# Nanobody substitutions against a 2'-5' RNA ligase family protein

The target is a 2'-5' RNA ligase family protein from Halobacillus.

Target sequence: MSRTVGVATLLSGEEKLEVLTYWNMFEIDFNSTGVQSFDSPNFGYQGGTCEDAASLKKDLEQLWAAHPSFEVNVDGFGYFEEPSPVVYLKIEKNERLAALHKDVHQLLEQHCENLFALYAPDQWVPHITLAMGDISPEDIQIFKKEYHNHAPAFTQKVDHLALVEFKKDGRVELL

Starting nanobody, numbered sequentially along the chain: QVQLQESGGGLVQPGGSLRLSCAASGTFRPFNGLGWYRQAPGKERELVASILGDGSTNYAESVEGRFTISRDNVKNTLYLQMNSLKPEDTAMYYCRDFLTRSWGQGTQVTVSS

Folding the sequences together gives this model.
């Protein structure tokens, strides 16, 4: 049975709490909860449709075992307009992150079909989503006006890869 | 610019209680995410408890069941109720606003017999 899966790094510690604070602010002030389909803050590397998620998970664990942990810089707000409005935190793409992303993409090409086009190496914008799915362009303009001088900046550790499944009911489940 | 001021620290015997307060001012919006941290001598600062805008709370394992974080949005004040205090709870306690990354000046808690 085919499953839609994704590969991500989950945030932890103080950085997770900072992002969760923004998730809560978007809910309270903008009635936006689309990002909460995920259990916790994260950033994604790639996804696709997979027939054998157990085999993919095994190979993903082997791939990660060959990578030393590293850090990435998260700095400032970014915005996607298409296919729908998104507010996010920008991740600076360093050499180690780019190499890891390329390896994850290649592994998913071997295991999956219908890979997410915007996560291909030449399209990928690494990011941590703050609001999606139910935020309007008008709300984004209000957010920009209020928050343009308050953008977070922090260092995020990359110390694991997680496999998730995008369920038909909209939930995202850790595998 | 958020300004945070802790109070309520002091000397207490093991098994005793203290209530810490953190008054917040200057925030461009009230309380979306706040936490209490502590730093014992020679140790790194650690998160003790947090409360988010939706009221959800989280606690370090070492204090769960003994400490309670809460807030009063009318007074713009964060609280930490500390019960069943142990010598290991001795530390400088700080509050933090996660949105602005602001810290308070700290208040000393000393648990000693």
């Amino acid at each position: 049975m085919s499953r839609t899966v994704g590969v991500a790094t989950l945030l932890s510690g103080e950085e997770k709490l900072e992002v969760l604070t923004y998730w809560n602010m978007f809910e309270i002030d903008f009635n936006s909860t689309g990002v909460q389909s995920f259990d916790s803050p994260n950033f994604g590397y790639q996804g696709g449709t997979c027939e054998d998620a157990a085999s993919l998970k095994k190979d993903l664990e082997q791939l990660w075992a060959a990578h030393p942990s590293f850090e990435v810089n998260v700095d400032g707000f970014g915005y996607f307009e298409e296919p729908s409005p998104v507010v996010y935190l920008k991740i600076e793409k360093n050499e180690r992150l780019a190499a890891l992303h390329k390896d994850v993409h290649q592994l998913l090409e071997q295991h999956c079909e219908n890979l997410f086009a915007l996560y291909a190496p030449d399209q990928w914008v690494p990011h941590i989503t703050l609001a999606m799915g139910d935020i309007s362009p008008e709300d984004i303009q209000i957010f920009k006006k209020e928050y343009h001088n308050h953008a977070p900046a922090f260092t995020q550790k990359v110390d694991h890869l997680a496999l998730v499944e995008f369920k038909k009911d909209g939930r995202v489940e850790l595998l | 610019q958020v300004q945070l001021q802790e109070s309520g620290g002091g000397l207490v015997q093991p098994g005793g209680s203290l209530r810490l307060s953190c008054a917040a001012s200057g925030t461009f919006r009230p309380f979306n995410g706040l936490g209490w941290y502590r730093q014992a001598p020679g140790k790194e600062r650690e998160l003790v408890a947090s409360i988010l805008g939706d009221g959800s709370t989280n606690y370090a394992e070492s204090v769960e069941g003994r400490f309670t974080i809460s807030r009063d949005n009318v007074k713009n004040t964060l609280y930490l109720q500390m019960n069943s205090l142990k010598p290991e709870d001795t530390a400088m306690y700080y509050c933090r606003d996660f949105l602005t990354r602001s810290w308070g000046q700290g208040t000393q808690v000393t648990v000693s017999s």

All structures and effects on binding described here come from calculation, not from experiment.

## Contacts of CDR1 and CDR3

What does R29S do to the starting design, the first template? In CDR1, the binder's R29 forms a salt bridge with the target's D29, and both hydrogen-bonds to and packs against the target's Y147.

Prediction: The mutant ranks lower, and no reliable binding pose emerges. Serine probably lacks the reach and charge to replace arginine.

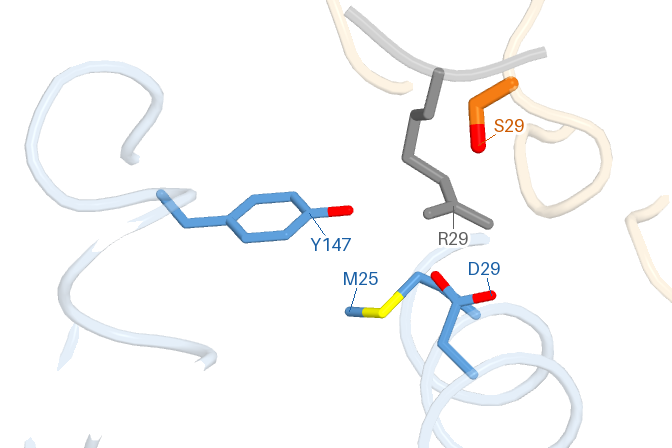
R29S overlaid on the template's pose near the target's M25, D29 and Y147, with the old side chain gray, the new one orange and target residues blue. Here and below, any dashes link polar atoms that lie close in one sampled model; the text counts only contacts that most of the models share.

How does L99I fare? The binder's L99, in CDR3, rests against the target's T21 and Y22.

Prediction: The substitution is expected to enhance affinity, and this mutant becomes the template. I99 keeps both contacts and adds the target's Y147. Moving the branch closer to the backbone apparently fits the same nonpolar bulk more snugly between the tyrosines.

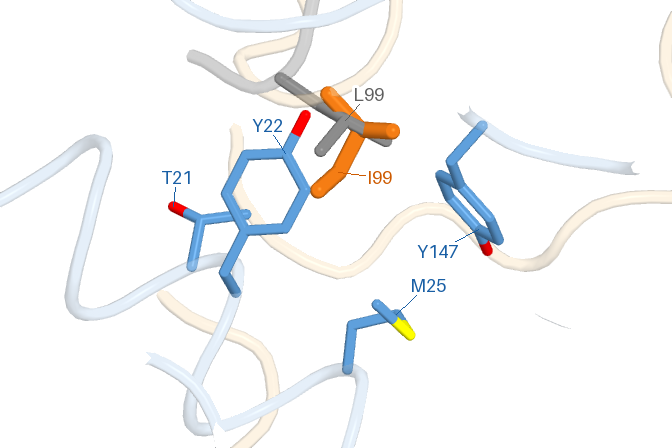
L99I with the target's T21, Y22, M25 and Y147.

What follows from I99P? The binder's I99 packs against the target's T21, Y22 and Y147.

Prediction: The calculation strongly disfavors it and cannot place the binder with confidence. Proline offers less side chain for packing and restricts the backbone, either of which could unsettle CDR3.

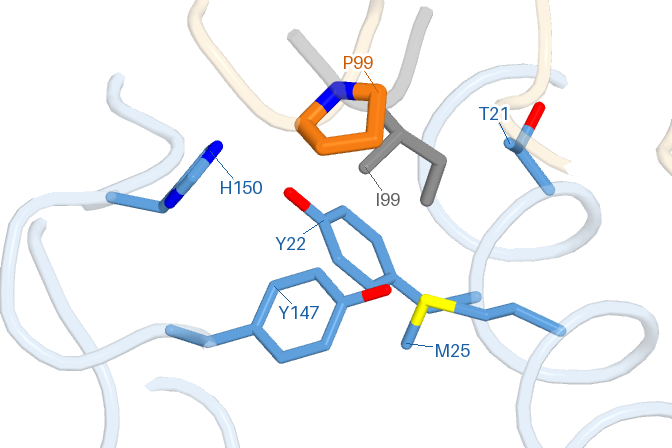
I99P with the target's T21, Y22, M25, Y147 and H150.

## The target's helical face

What is the effect of G53F? The binder's G53, in CDR2, only grazes the target's N24 and I28.

Prediction: The mutant is predicted to bind worse. F53 packs on the target's I28 and the binder's F28 gains contact with the target's Y147, but the binder's S50 loses the target's L17. Accommodating the ring may shift the binder, at a cost that outweighs the new contacts.

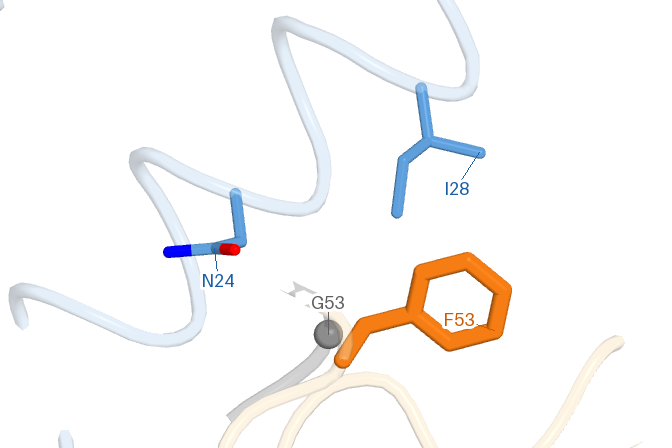
G53F with the target's N24 and I28.

How does F98H compare with the template? In CDR3, the binder's F98 lies against the target's L17 and T21.

Prediction: It ranks far lower, with no dependable pose. Histidine retains a flat ring but is smaller and more polar, likely a poor match for this largely nonpolar patch.

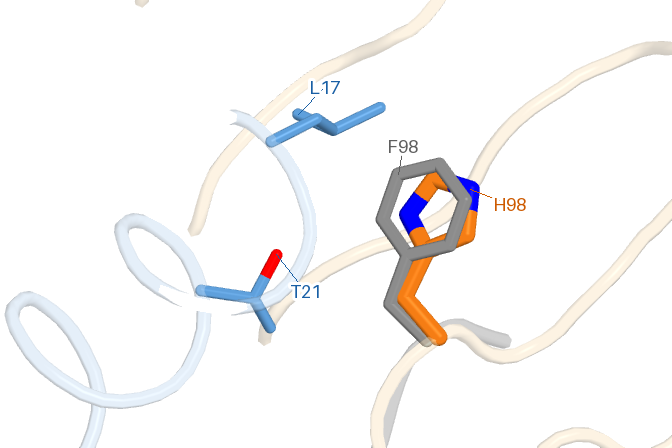
F98H with the target's L17 and T21.

## The arginines of CDR3 and CDR1

What happens with R101M? The binder's R101, in CDR3, makes a salt bridge with the target's E18 and a hydrogen bond to the backbone of the target's A153.

Prediction: The rank is essentially unchanged, and the template keeps R101. M101 gives up both polar interactions but packs against E18. A long, flexible side chain seems able to compensate for the missing charge.

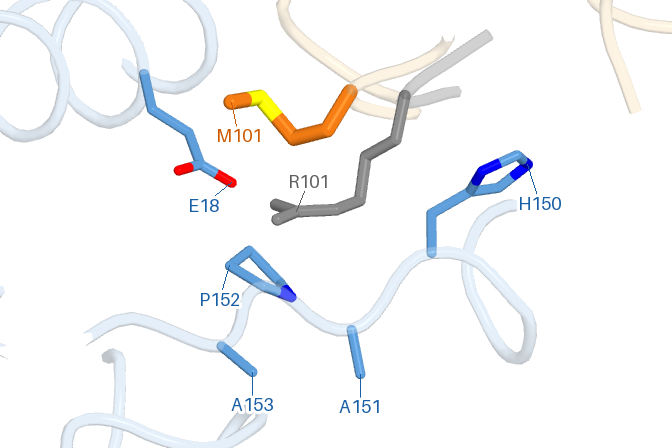
R101M with the target's E18 and H150 to A153.

What does R29S do in the template carrying I99? Here the binder's R29 only brushes the target's E146 and Y147.

Prediction: The predicted effect is strongly negative, and the pose is uncertain. Such light contacts do not explain so large a loss.

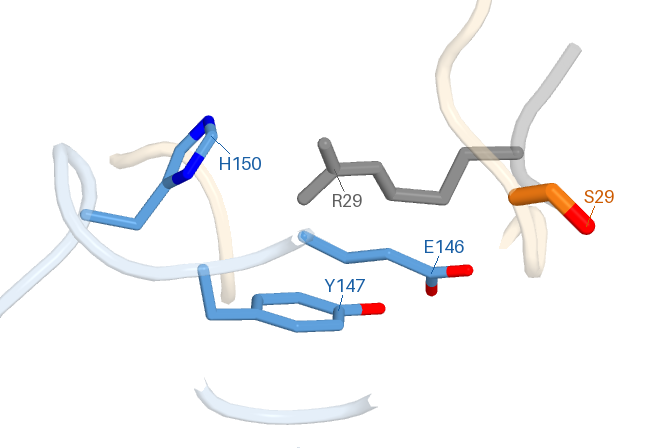
R29S with the target's E146, Y147 and H150.

How does R101F rank? It puts an aromatic ring in place of the binder arginine that bonds to the target's E18 and A153.

Prediction: Much lower, and the calculation finds no convincing pose. Since methionine is tolerated, lost charge alone is an unlikely cause. The broad, rigid ring may not fit where a slender chain does.

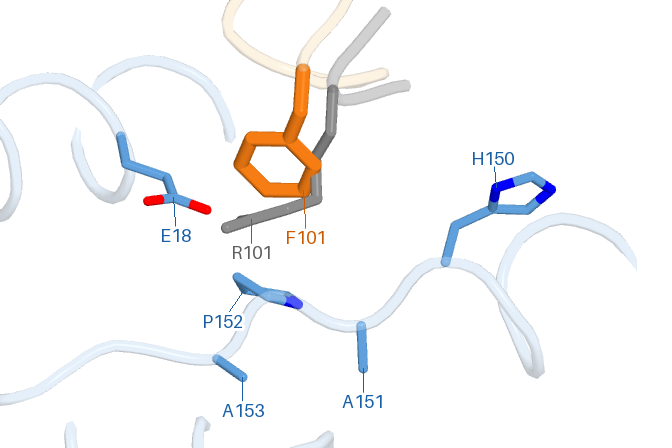
R101F with the target's E18 and H150 to A153.

And R101L? Leucine replaces the same binder arginine, the partner of the target's E18 and A153.

Prediction: This mutant is predicted to bind far worse, with no trustworthy placement. Leucine is nonpolar like methionine, but shorter and branched, which suggests that reach and shape matter here.

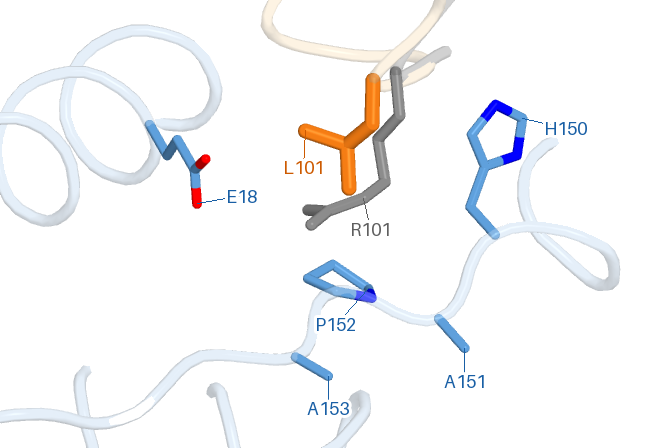
R101L with the target's E18 and H150 to A153.

What comes of R101D? The binder's positive side chain, paired with the target's E18 and bonded to A153, becomes a negative one.

Prediction: The calculation disfavors it, and the pose remains unresolved. Aspartate is short and may repel E18. Yet it loses less than phenylalanine or leucine, so charge cannot account for the whole series.

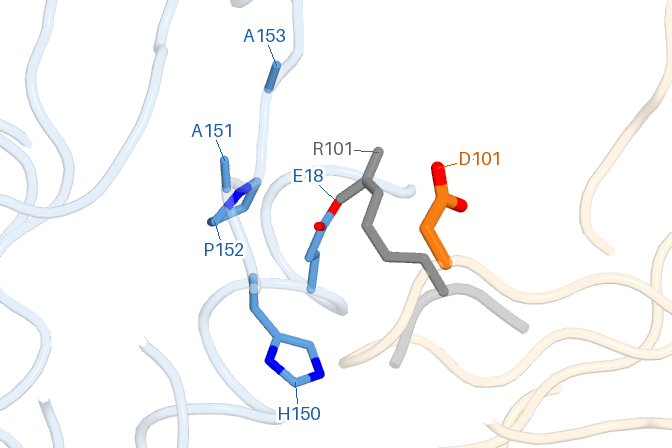
R101D with the target's E18 and H150 to A153.

## Along the target's L17 to I28

What is the result of L52G? The binder's L52, in CDR2, packs against the target's L20.

Prediction: The substitution is expected to reduce affinity sharply, and no reliable pose is found. Removing the side chain probably leaves a gap over L20 and loosens the loop.

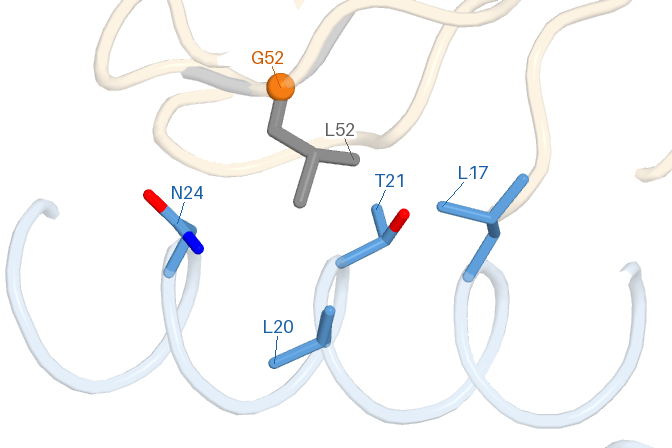
L52G overlaid on the template's pose, with the target's L17, L20, T21 and N24.

How does G53S fare? It adds a small polar side chain where the binder's glycine lightly touches the target's N24 and I28.

Prediction: The mutant ranks lower. S53 makes the same faint contacts, so these do not explain the drop. With both a small and a large replacement disfavored, the loop may depend on glycine's backbone freedom.

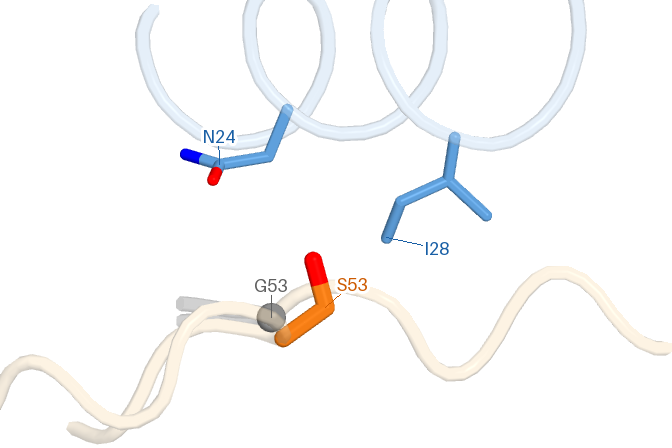
G53S with the target's N24 and I28.

What does F98P do? The binder ring being replaced covers the target's L17 and T21.

Prediction: The predicted effect is large and negative, leaving the binder's placement in doubt. Proline is nonpolar, but it probably covers too little of the patch and may distort CDR3.

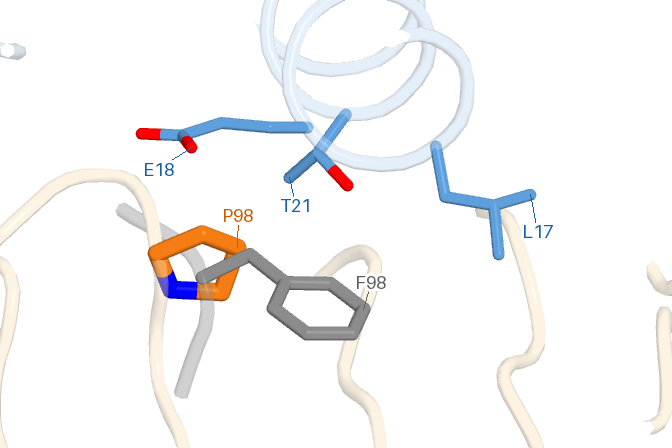
F98P with the target's L17, E18 and T21.

What about L52I? The binder's leucine, which sits on the target's L20, is exchanged for its isomer.

Prediction: The mutant ranks far lower and has no well-defined pose. Size and hydrophobicity hardly change, so shape is the likely cause. Branching next to the backbone, which helps at position 99, may crowd this site or misdirect the side chain.

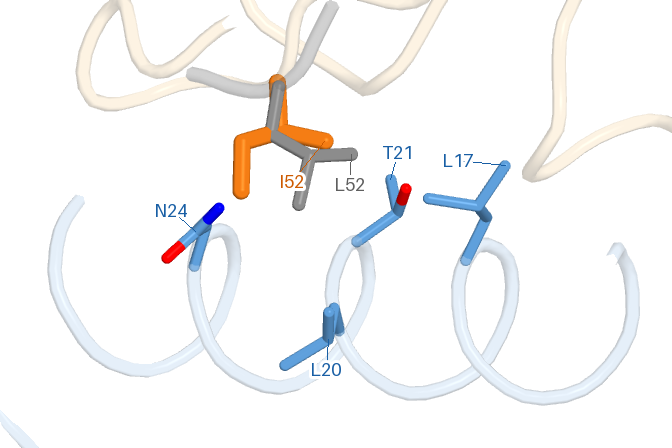
L52I with the target's L17, L20, T21 and N24.

## Side chains of CDR1 and CDR2

What is the effect of R29Y? The binder's R29 makes only glancing contact with the target's E146 and Y147.

Prediction: It is strongly disfavored by the calculation, with no credible pose. Tyrosine is large and serine small, yet both lose. Arginine's positive charge may matter near this acidic surface, although its sparse contacts leave the reason open.

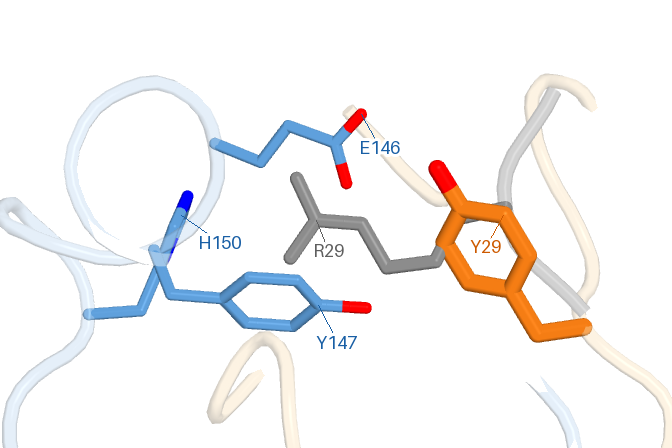
R29Y overlaid on the template's pose, with the target's E146, Y147 and H150.

How does L52F compare? An aromatic ring replaces the binder leucine that contacts the target's L20.

Prediction: The mutant is predicted to bind far better and becomes the template. F52 packs against the target's L20, T21 and N24. The binder's D54 gains a hydrogen bond to N24 but also comes near the target's like-charged E27, and the binder's S50 loses the target's L17. The flat ring probably covers more of the helix than leucine can, without isoleucine's branch beside the backbone.

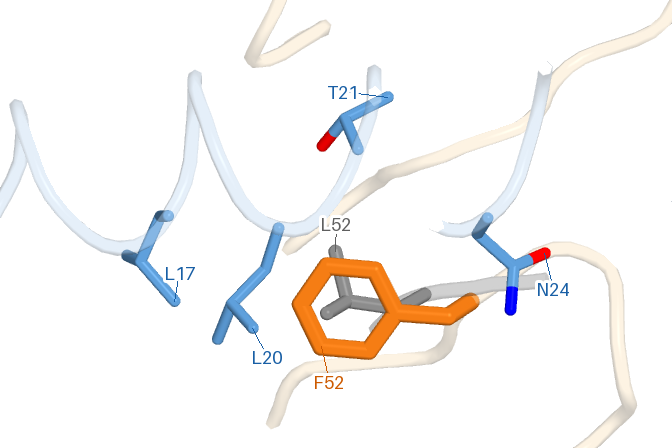
L52F with the target's L17, L20, T21 and N24.

What happens with N32I? In CDR1, the binder's N32 packs against the target's M25.

Prediction: The predicted effect is positive, and the substitution is kept. I32 contacts the target's T21 and N24 as well as M25. A nonpolar side chain likely suits the methionine and the threonine's methyl group better than an amide does. The gain comes despite the loss of a salt bridge that the binder's R29 makes with the target's E146 in the F52 template.

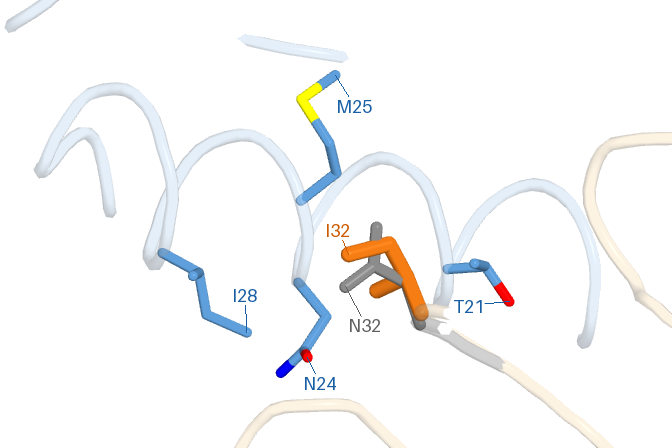
N32I with the target's T21, N24, M25 and I28.

## What the target wants from a binder

The best design carries N32I, L52F and L99I. It ranks far higher than the start, and its interface is modelled with confidence.

Final sequence: QVQLQESGGGLVQPGGSLRLSCAASGTFRPFIGLGWYRQAPGKERELVASIFGDGSTNYAESVEGRFTISRDNVKNTLYLQMNSLKPEDTAMYYCRDFITRSWGQGTQVTVSS

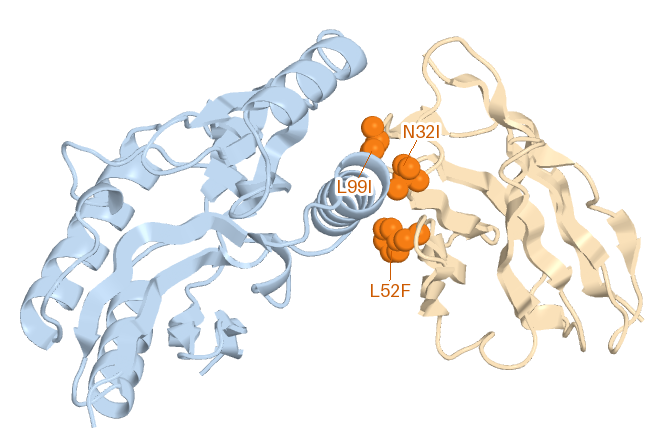
The final complex, with the target pale blue, the binder pale orange and the side chains that differ from the start as orange spheres.

The predictions favor close nonpolar packing along the target's helix from L17 to M25. On the binder, that means phenylalanine at 52 over L20 and T21, phenylalanine at 98 over L17, isoleucine at 32 against T21, N24 and M25, and isoleucine at 99 against T21, Y22 and Y147. The binder's F28, never varied, extends the packing to the target's Y147 and H150.

Polar contacts border this core. The binder's Y37 and R96, also never varied, engage the target's E14, while the binder's G53 and D54 hydrogen-bond to the target's N24. Binder position 101 appears to need a long, flexible side chain: arginine pairs with the target's E15 and E18 in the final model, and methionine ranks about equally where tested. The calculation also prefers glycine at 53 and arginine at 29 to the replacements tried, though the contacts do not fully explain either preference.

On the binder, the predictions argue against proline at 98 or 99, histidine at 98, glycine or isoleucine at 52, and phenylalanine, leucine or aspartate at 101. Hydrophobicity alone is a poor guide, since the same leucine-to-isoleucine substitution is favored at 99 and strongly disfavored at 52.